The target is a GIY-YIG nuclease family protein from Bacteroidota, possibly a single domain of it.

Target sequence: MPCFTYILFSTRLNLFYVGVTNNIEKRLIEHNKFASCFTSTGVPWTLLWSTSKTDRKSAERLESRLKNLTRKRKIEFMIKYKDGISQELSIKILNQLM

Starting nanobody (VHH), numbered sequentially along the chain: QVQLVETGGGLVQAGGSLRLSCAASGNIDSIFIMGWFRQAPGKQRELVAAIANSGISNYADSVKGRFTISRDNTKGSVYLQMNSLKPEDTAVYYCAAFVIRNDQILGAYWGRGTQVTVSS

This is the structural model for those sequences.
Amino acid sequence: MPCFTYILFSTRLNLFYVGVTNNIEKRLIEHNKFASCFTSTGVPWTLLWSTSKTDRKSAERLESRLKNLTRKRKIEFMIKYKDGISQELSIKILNQLM
Amino acid sequence: QVQLVETGGGLVQAGGSLRLSCAASGNIDSIFIMGWFRQAPGKQRELVAAIANSGISNYADSVKGRFTISRDNTKGSVYLQMNSLKPEDTAVYYCAAFVIRNDQILGAYWGRGTQVTVSS
């Protein structure tokens, strides 16, 4: 069953969120619902980057690695693996954070 | 590691007030967002209120105007003033602290919860 590792960004909080899910679209909606997610103080959350893995353990290993990267190294990682960048807004945000 | 201890729960008549307190211990410098969740029997846990260290706060629609969240960043404490209580507010109230590292939210630590019972 495919599983995704993903990176969100909140301009309101100036913070990232790194997570694992089997459904990015549903998870992003949950992050952006005020009443249903602990991250509601950072709405709106923008999906910057994601990749699929063949199983949850592989996705969790990448999640752990990404959580240990500094801000600078997270940005460098996403730029190095640019196929995972989600949309034009994500590119714009990454350029502003560099 | 962060540990959270809630106090202030109890039994109160409808229309009354309670003040919940939550004290954090351990690595409190890593705490960025603190908040209160509640869970009534047979229901899913729901957000009540949350407050970031900047003071930005959010409330569930069902408690707006009646509940006020506040925090003391230096003590790692968060408070929930609950006024105009209704029987529907009956639940176990959980304190949560969301910690950050490397400019990302890592996840949450949870308290054991405190019971709030509002009788008619």
């Amino acid at each position: 069953m495919p599983c995704f590792t993903y990176i969100l960004f909140s301009t309101r909080l100036n913070l990232f969120y790194v997570g694992v899910t089997n459904n990015i679209e549903k998870r992003l909606i949950e992050h952006n619902k005020f009443a249903s997610c602990f991250t509601s103080t950072g709405v709106p959350w923008t999906l910057l980057w994601s990749t699929s893995k063949t199983d949850r353990k592989s996705a969790e290993r990448l999640e752990s690695r990404l959580k240990n990267l500094t801000r600078k190294r997270k940005i460098e990682f996403m730029i190095k693996y640019k196929d995972g960048i989600s949309q034009e807004l994500s590119i714009k945000i990454l350029n502003q954070l560099m | 590691q962060v540990q959270l201890v809630e106090t202030g729960g109890g039994l109160v008549q409808a229309g009354g007030s309670l003040r919940l307190s939550c004290a954090a211990s351990g690595n409190i410098d890593s705490i960025f967002i603190m908040g209160w969740f509640r869970q009534a029997p047979g229901k899913q846990r729901e957000l009540v209120a949350a407050i970031a260290n900047s003071g930005i706060s959010n409330y569930a629609d069902s408690v707006k105007g009646r509940f006020t969240i506040s925090r003391d960043n230096t003590k790692g404490s968060v408070y929930l003033q609950m006024n105009s209580l209704k029987p529907e507010d009956t639940a176990v109230y959980y304190c949560a602290a969301f910690v950050i590292r490397n400019d990302q939210i890592l996840g949450a630590y949870w308290g054991r919860g405190t019971q709030v019972t509002v009788s008619s």

All structures here are computed, and every call on binding is a prediction from a modeled interface, not a measurement.

The first variant is F98Q in CDR3, where the phenylalanine packs against the target's F38. The result is a predicted gain, and this becomes the template. Q98 still rests on F38, and the binder's I33 and A96 now reach that ring too, although binder N58 and Q104 each give up a hydrogen bond to target backbone. The slimmer side chain probably lets F38 settle further in among its neighbors.

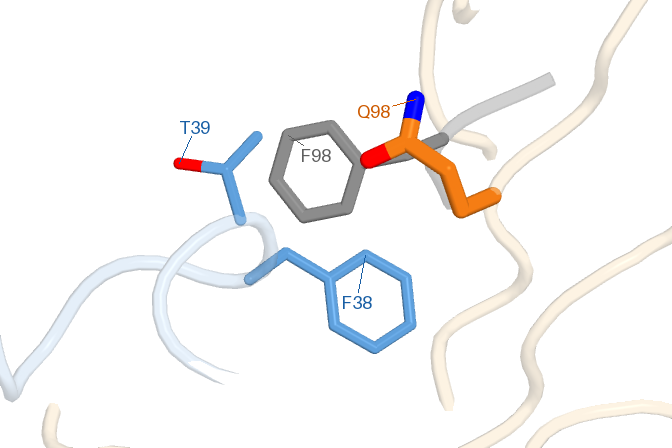
F98Q beside target F38 and T39, with the old side chain gray, the new one orange and target residues blue. Here and below, any dashes link polar atoms that lie close in one sampled model; the text counts only contacts that most of the models share.

I33Y/A52F/S57W puts aromatics into CDR1 and CDR2. I33 packs on target F38, A52 grazes target L13, and the backbone of S57 hydrogen-bonds to target R12. This variant is predicted to bind more weakly and is dropped. Y33 hydrogen-bonds to the F38 backbone and F52 packs on L13 and target T41, but W57 finds no steady partner, and binder I56 and N58 come away from R12 and T41. The added bulk may push CDR2 out of place.

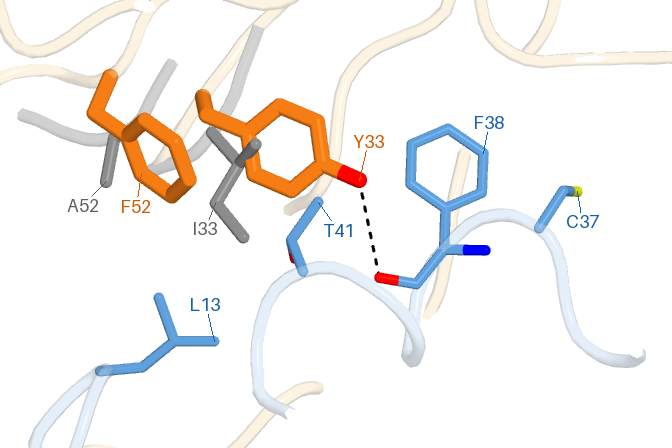
I33Y and A52F with target L13, C37, F38 and T41.

N102S/D103E/I105Y changes CDR3. N102 touches the target's L69, T70 and K74, D103 forms a salt bridge with target R71, and I105 packs on target Y17 and W45. Both D103 and I105 also pair backbone to backbone with the target strand at F16. A large predicted loss follows, so the template stays. No reliable binding pose emerges, which suggests this stretch needs a close fit, though no single mutation can be blamed.

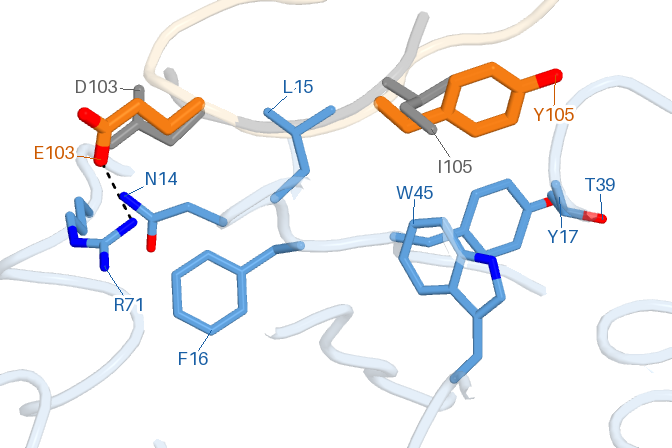
I105Y and D103E near target L15, F16, Y17, W45 and R71.

In F32Y/G35Y, both in CDR1, the original F32 lies against target L13 and L15, while G35 only brushes target F38. Predicted binding is far weaker, and the pair is discarded. The model cannot place the nanobody with confidence. A hydroxyl may be unwelcome beside the leucines, or a tyrosine may not fit where a glycine sat.

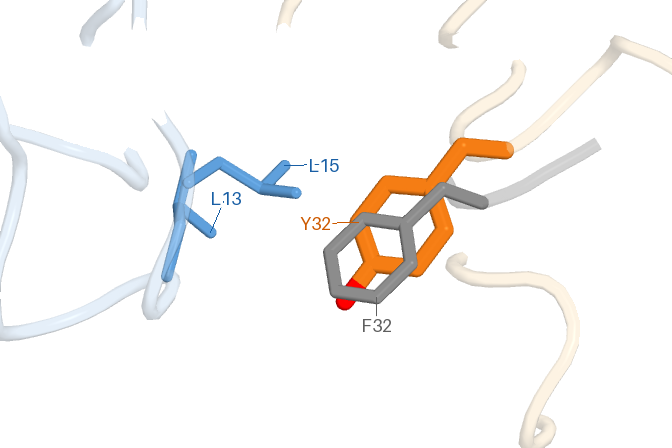
F32Y next to target L13 and L15.

I33M/N58I/D103T touches all three CDRs, replacing the residues that contact the target's F38, T41 and R71, respectively. It gives a large predicted loss and is not kept. There is again no dependable pose to inspect. Threonine cannot supply the salt bridge to R71, a plausible contributor, but the other mutations may share the blame.

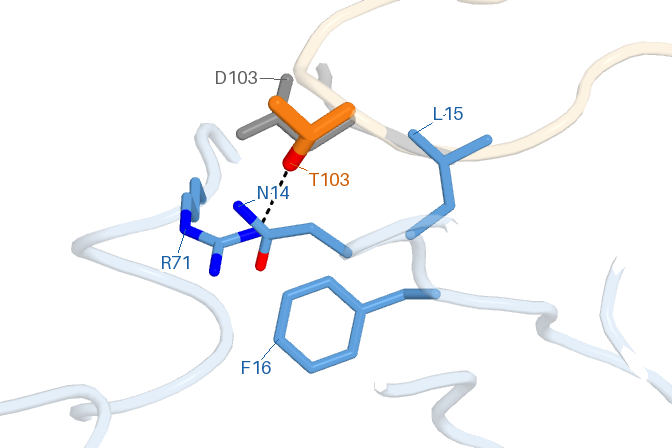
D103T with target N14, L15, F16 and R71.

Next is A52T/I105L. A52 in CDR2 is only just in reach of target L13, and I105 in CDR3 pairs with the target's F16 backbone while packing on Y17 and W45. The variant is predicted to bind more tightly and takes over as the template. T52 remains marginal, and L105 keeps the backbone pairing and W45 but leaves Y17. Framework residue L47 of the binder now packs on target F38 and forms a backbone hydrogen bond with target A35. A small shift in how the nanobody sits may explain the gain.

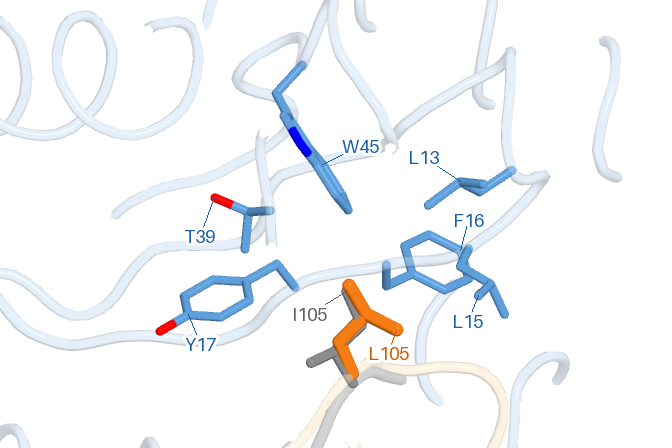
I105L among target L15, F16, Y17 and W45.

S54T/V99T/I100V is a conservative set. S54 in CDR2 and V99 in CDR3 have no lasting contact with the target, and I100 packs on target L15. The outcome is a predicted gain, and all three carry forward. V100 still covers L15, and neither threonine engages the target. The contacts do not explain the improvement.

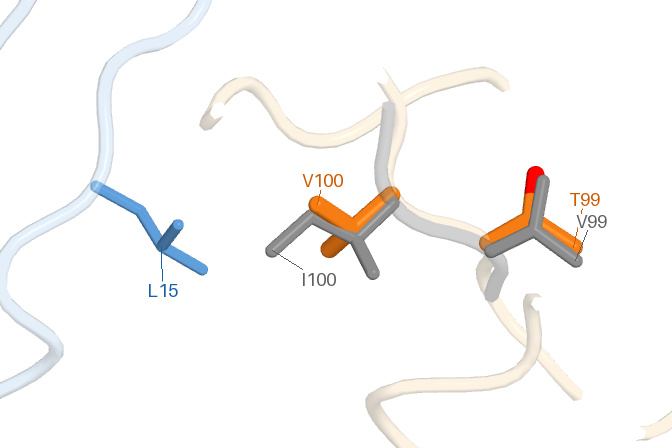
I100V and V99T near target L15.

D29S/R101Y replaces a CDR1 aspartate that stays clear of the target and a CDR3 arginine that hydrogen-bonds to target N68. Predicted binding is essentially unchanged, and so is the template. S29 makes no steady contact either, and Y101 only skims target K67 and N68. The arginine's hydrogen bond therefore looks dispensable.

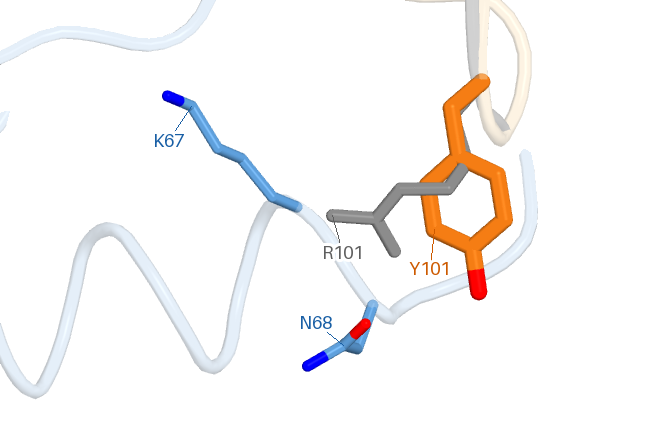
R101Y beside target K67 and N68.

D103G, on its own, removes the CDR3 side chain that packs against target R71 and forms the salt bridge. It is a predicted loss and is set aside. G103 preserves the backbone pairing with target F16, but the R71 contacts vanish. This single mutation is good evidence that the aspartate matters, most likely through its charge, although glycine may also loosen the loop.

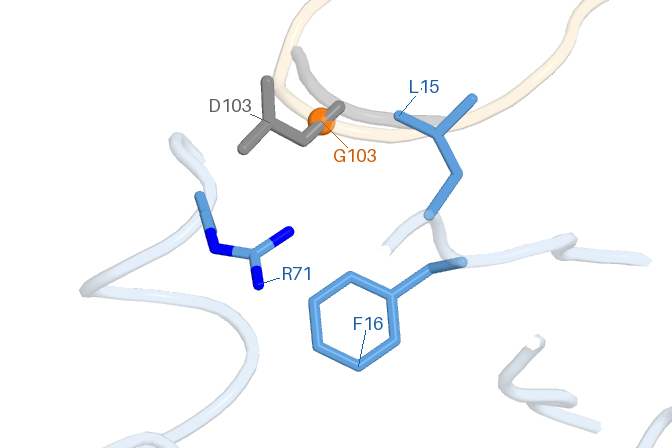
D103G with target L15, F16 and R71.

In S57I/R101Y/A108V, S57 of CDR2 starts at the fringe of target R12, R101 hydrogen-bonds to target N68, and A108 of CDR3 is at the fringe of target F38. Predicted binding tightens, making this the new template. V108 packs on F38, while I57 and Y101 make only glancing contact. Binder I56 returns to R12, and binder N58 engages target S40 and T41. Since R101Y was part of a neutral pair, better F38 coverage or a reseated CDR2 seems the likelier cause.

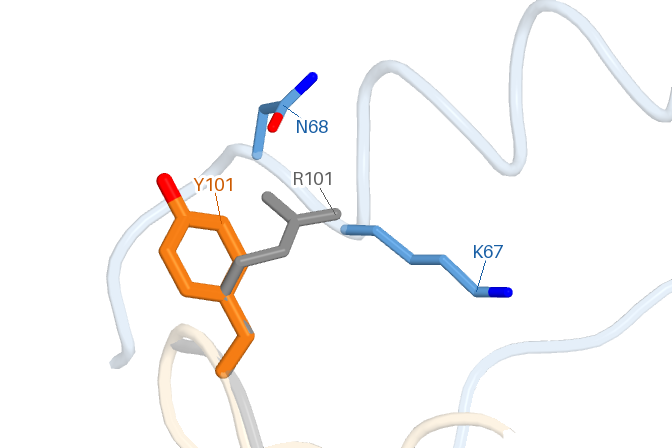
R101Y shown against target K67 and N68.

F32L/I57K/D103I alters the CDR1 ring on target L13 and L15, the CDR2 residue close to target R12, and the CDR3 partner of target R71. The variant is predicted to bind far more weakly and is rejected. It yields no trustworthy pose. Besides removing the salt bridge, it shrinks the cover over the leucines and puts a positive charge near R12, and any of these could hurt.

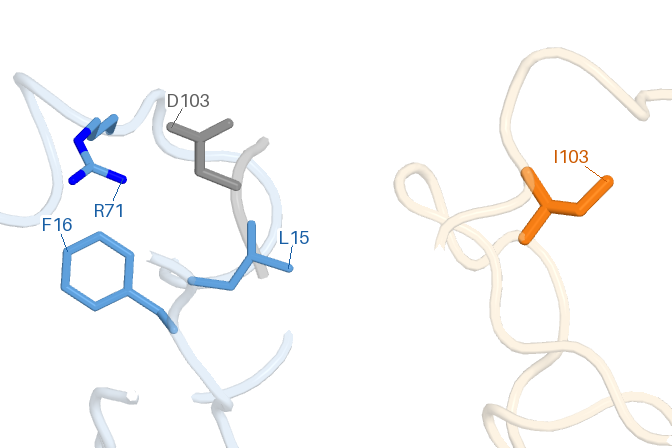
D103I, laid onto the template's pose, with target L15, F16 and R71.

With I56L/V100N/N102G, the starting contacts are I56 of CDR2 on target R12 and V100 of CDR3 on target L15. N102 hydrogen-bonds to the backbone of target K67 and N68 and also contacts L69, T70 and K74. The predicted loss is large, and the template stands. L56 holds on to R12, but N100 leaves L15 and G102 loses the asparagine's whole network. The CDR3 mutations are the natural suspects, since one makes a hydrophobic contact polar and the other deletes a hydrogen-bonding amide.

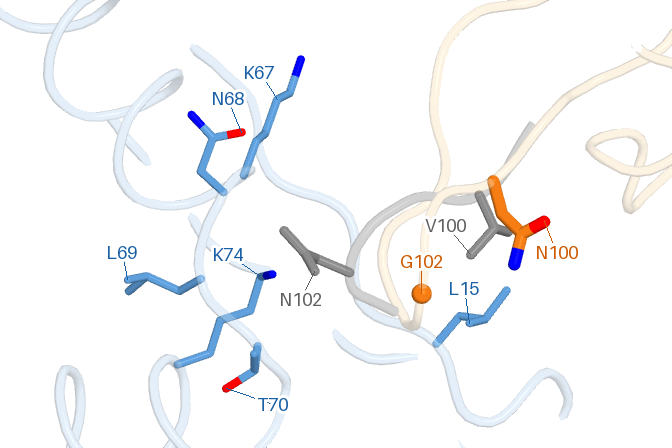
N102G and V100N with target L15, K67, N68, L69, T70 and K74.

D103G comes up again on the current template, where the aspartate still pairs with target R71. Once more it is predicted to bind more weakly and is not retained. The backbone link to target F16 survives and the salt bridge goes, as before, which strengthens the case for an acidic side chain here.

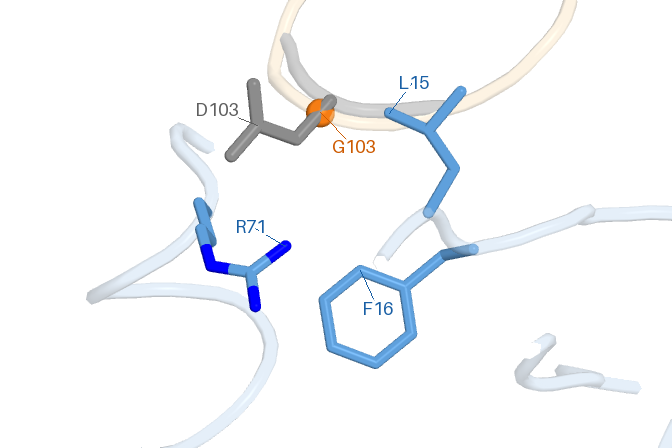
D103G near target L15, F16 and R71.

N58V/L106D swaps a CDR2 asparagine that packs on target F34 and T41 and hydrogen-bonds to S40, along with a CDR3 leucine that just reaches target K67. This is a predicted gain and is adopted as the template. V58 keeps the F34 and T41 packing without the hydrogen bond, and D106 has no stable partner. Binder T52 picks up T41 and L105 regains target Y17, while V108 slips off target F38. Valine may suit the F34 surface, or aspartate the nearby positive charge, but the two effects cannot be separated.

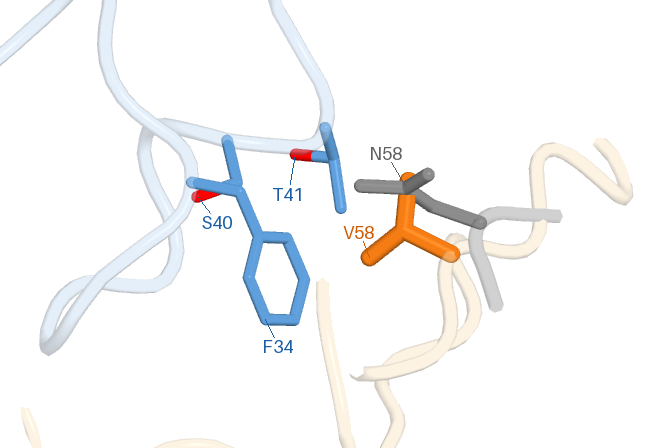
N58V with target F34, S40 and T41.

V58T/D103G/Q104N changes V58 on target F34 and T41, D103 on target R71, and Q104 in CDR3, which packs on target F16, K67 and K74 and hydrogen-bonds to the K67 backbone. A predicted loss leaves the template in place. T58 loses F34, G103 loses R71, and the shorter N104 hydrogen-bonds to K74 but no longer reaches K67. D103G is unfavorable alone, so the cost of the other two is uncertain.

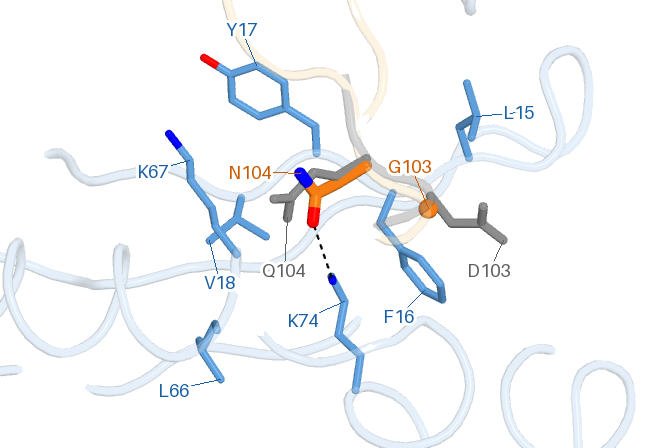
Q104N and D103G with target F16, V18, K67 and K74.

I33T/A96M/V100Y acts on I33 of CDR1 and A96 of CDR3, both against target F38, and on V100 against target L15. Predicted binding weakens, and the mutations are not kept. T33 leaves F38, M96 and Y100 hardly touch their old partners, and binder L47 and A50 also lose F38. The likely cause is disturbed packing around that ring, which larger side chains do not automatically improve.

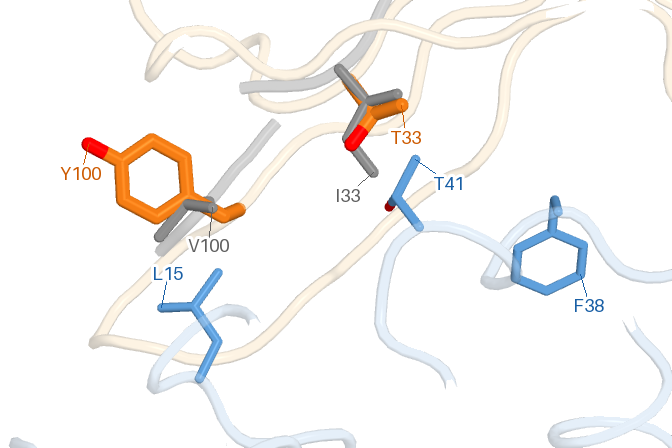
I33T and V100Y with target L15, F38 and T41.

The best design overall is the template that came from N58V/L106D. It carries A52T/S54T/S57I/N58V/F98Q/V99T/I100V/R101Y/I105L/L106D/A108V, has a confidently modeled interface, and is predicted to bind far more tightly than the starting nanobody.

Final sequence: QVQLVETGGGLVQAGGSLRLSCAASGNIDSIFIMGWFRQAPGKQRELVAAITNTGIIVYADSVKGRFTISRDNTKGSVYLQMNSLKPEDTAVYYCAAQTVYNDQLDGVYWGRGTQVTVSS

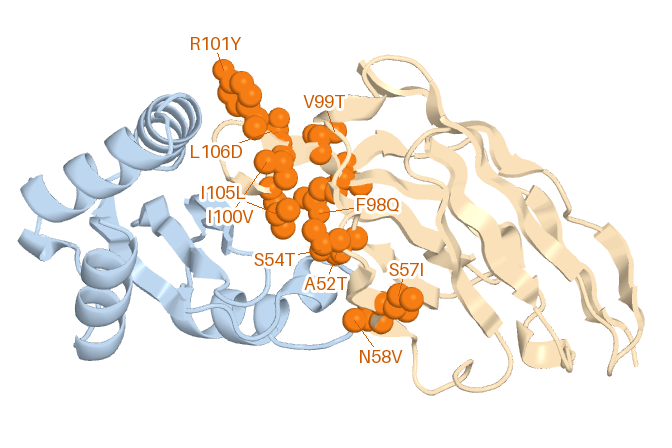
The final complex, with the target pale blue, the binder pale orange and side chains that differ from the start as orange spheres.

For this target, the predictions favor a CDR3 whose backbone pairs with the target's F16 at binder positions 103 and 105. Aspartate at 103 for target R71 is the best-supported side chain choice. Around it, they favor the amides N102 and Q104 against the target's K67 to K74 region, and a leucine at 105 against target Y17 and W45, though these were only changed in combinations.

The other anchor is target F38, enclosed by binder I33, F37, L47, A50, A96 and Q98, with glutamine preferred over phenylalanine at 98. Hydrophobic cover from binder F32 and V100 on target L13 and L15, and from V58 on target F34 and T41, completes the modeled interface. The predictions argue against replacing D103 and, less firmly, against shortening N102, making 100 polar, or crowding CDR1 and CDR2 with more aromatic rings.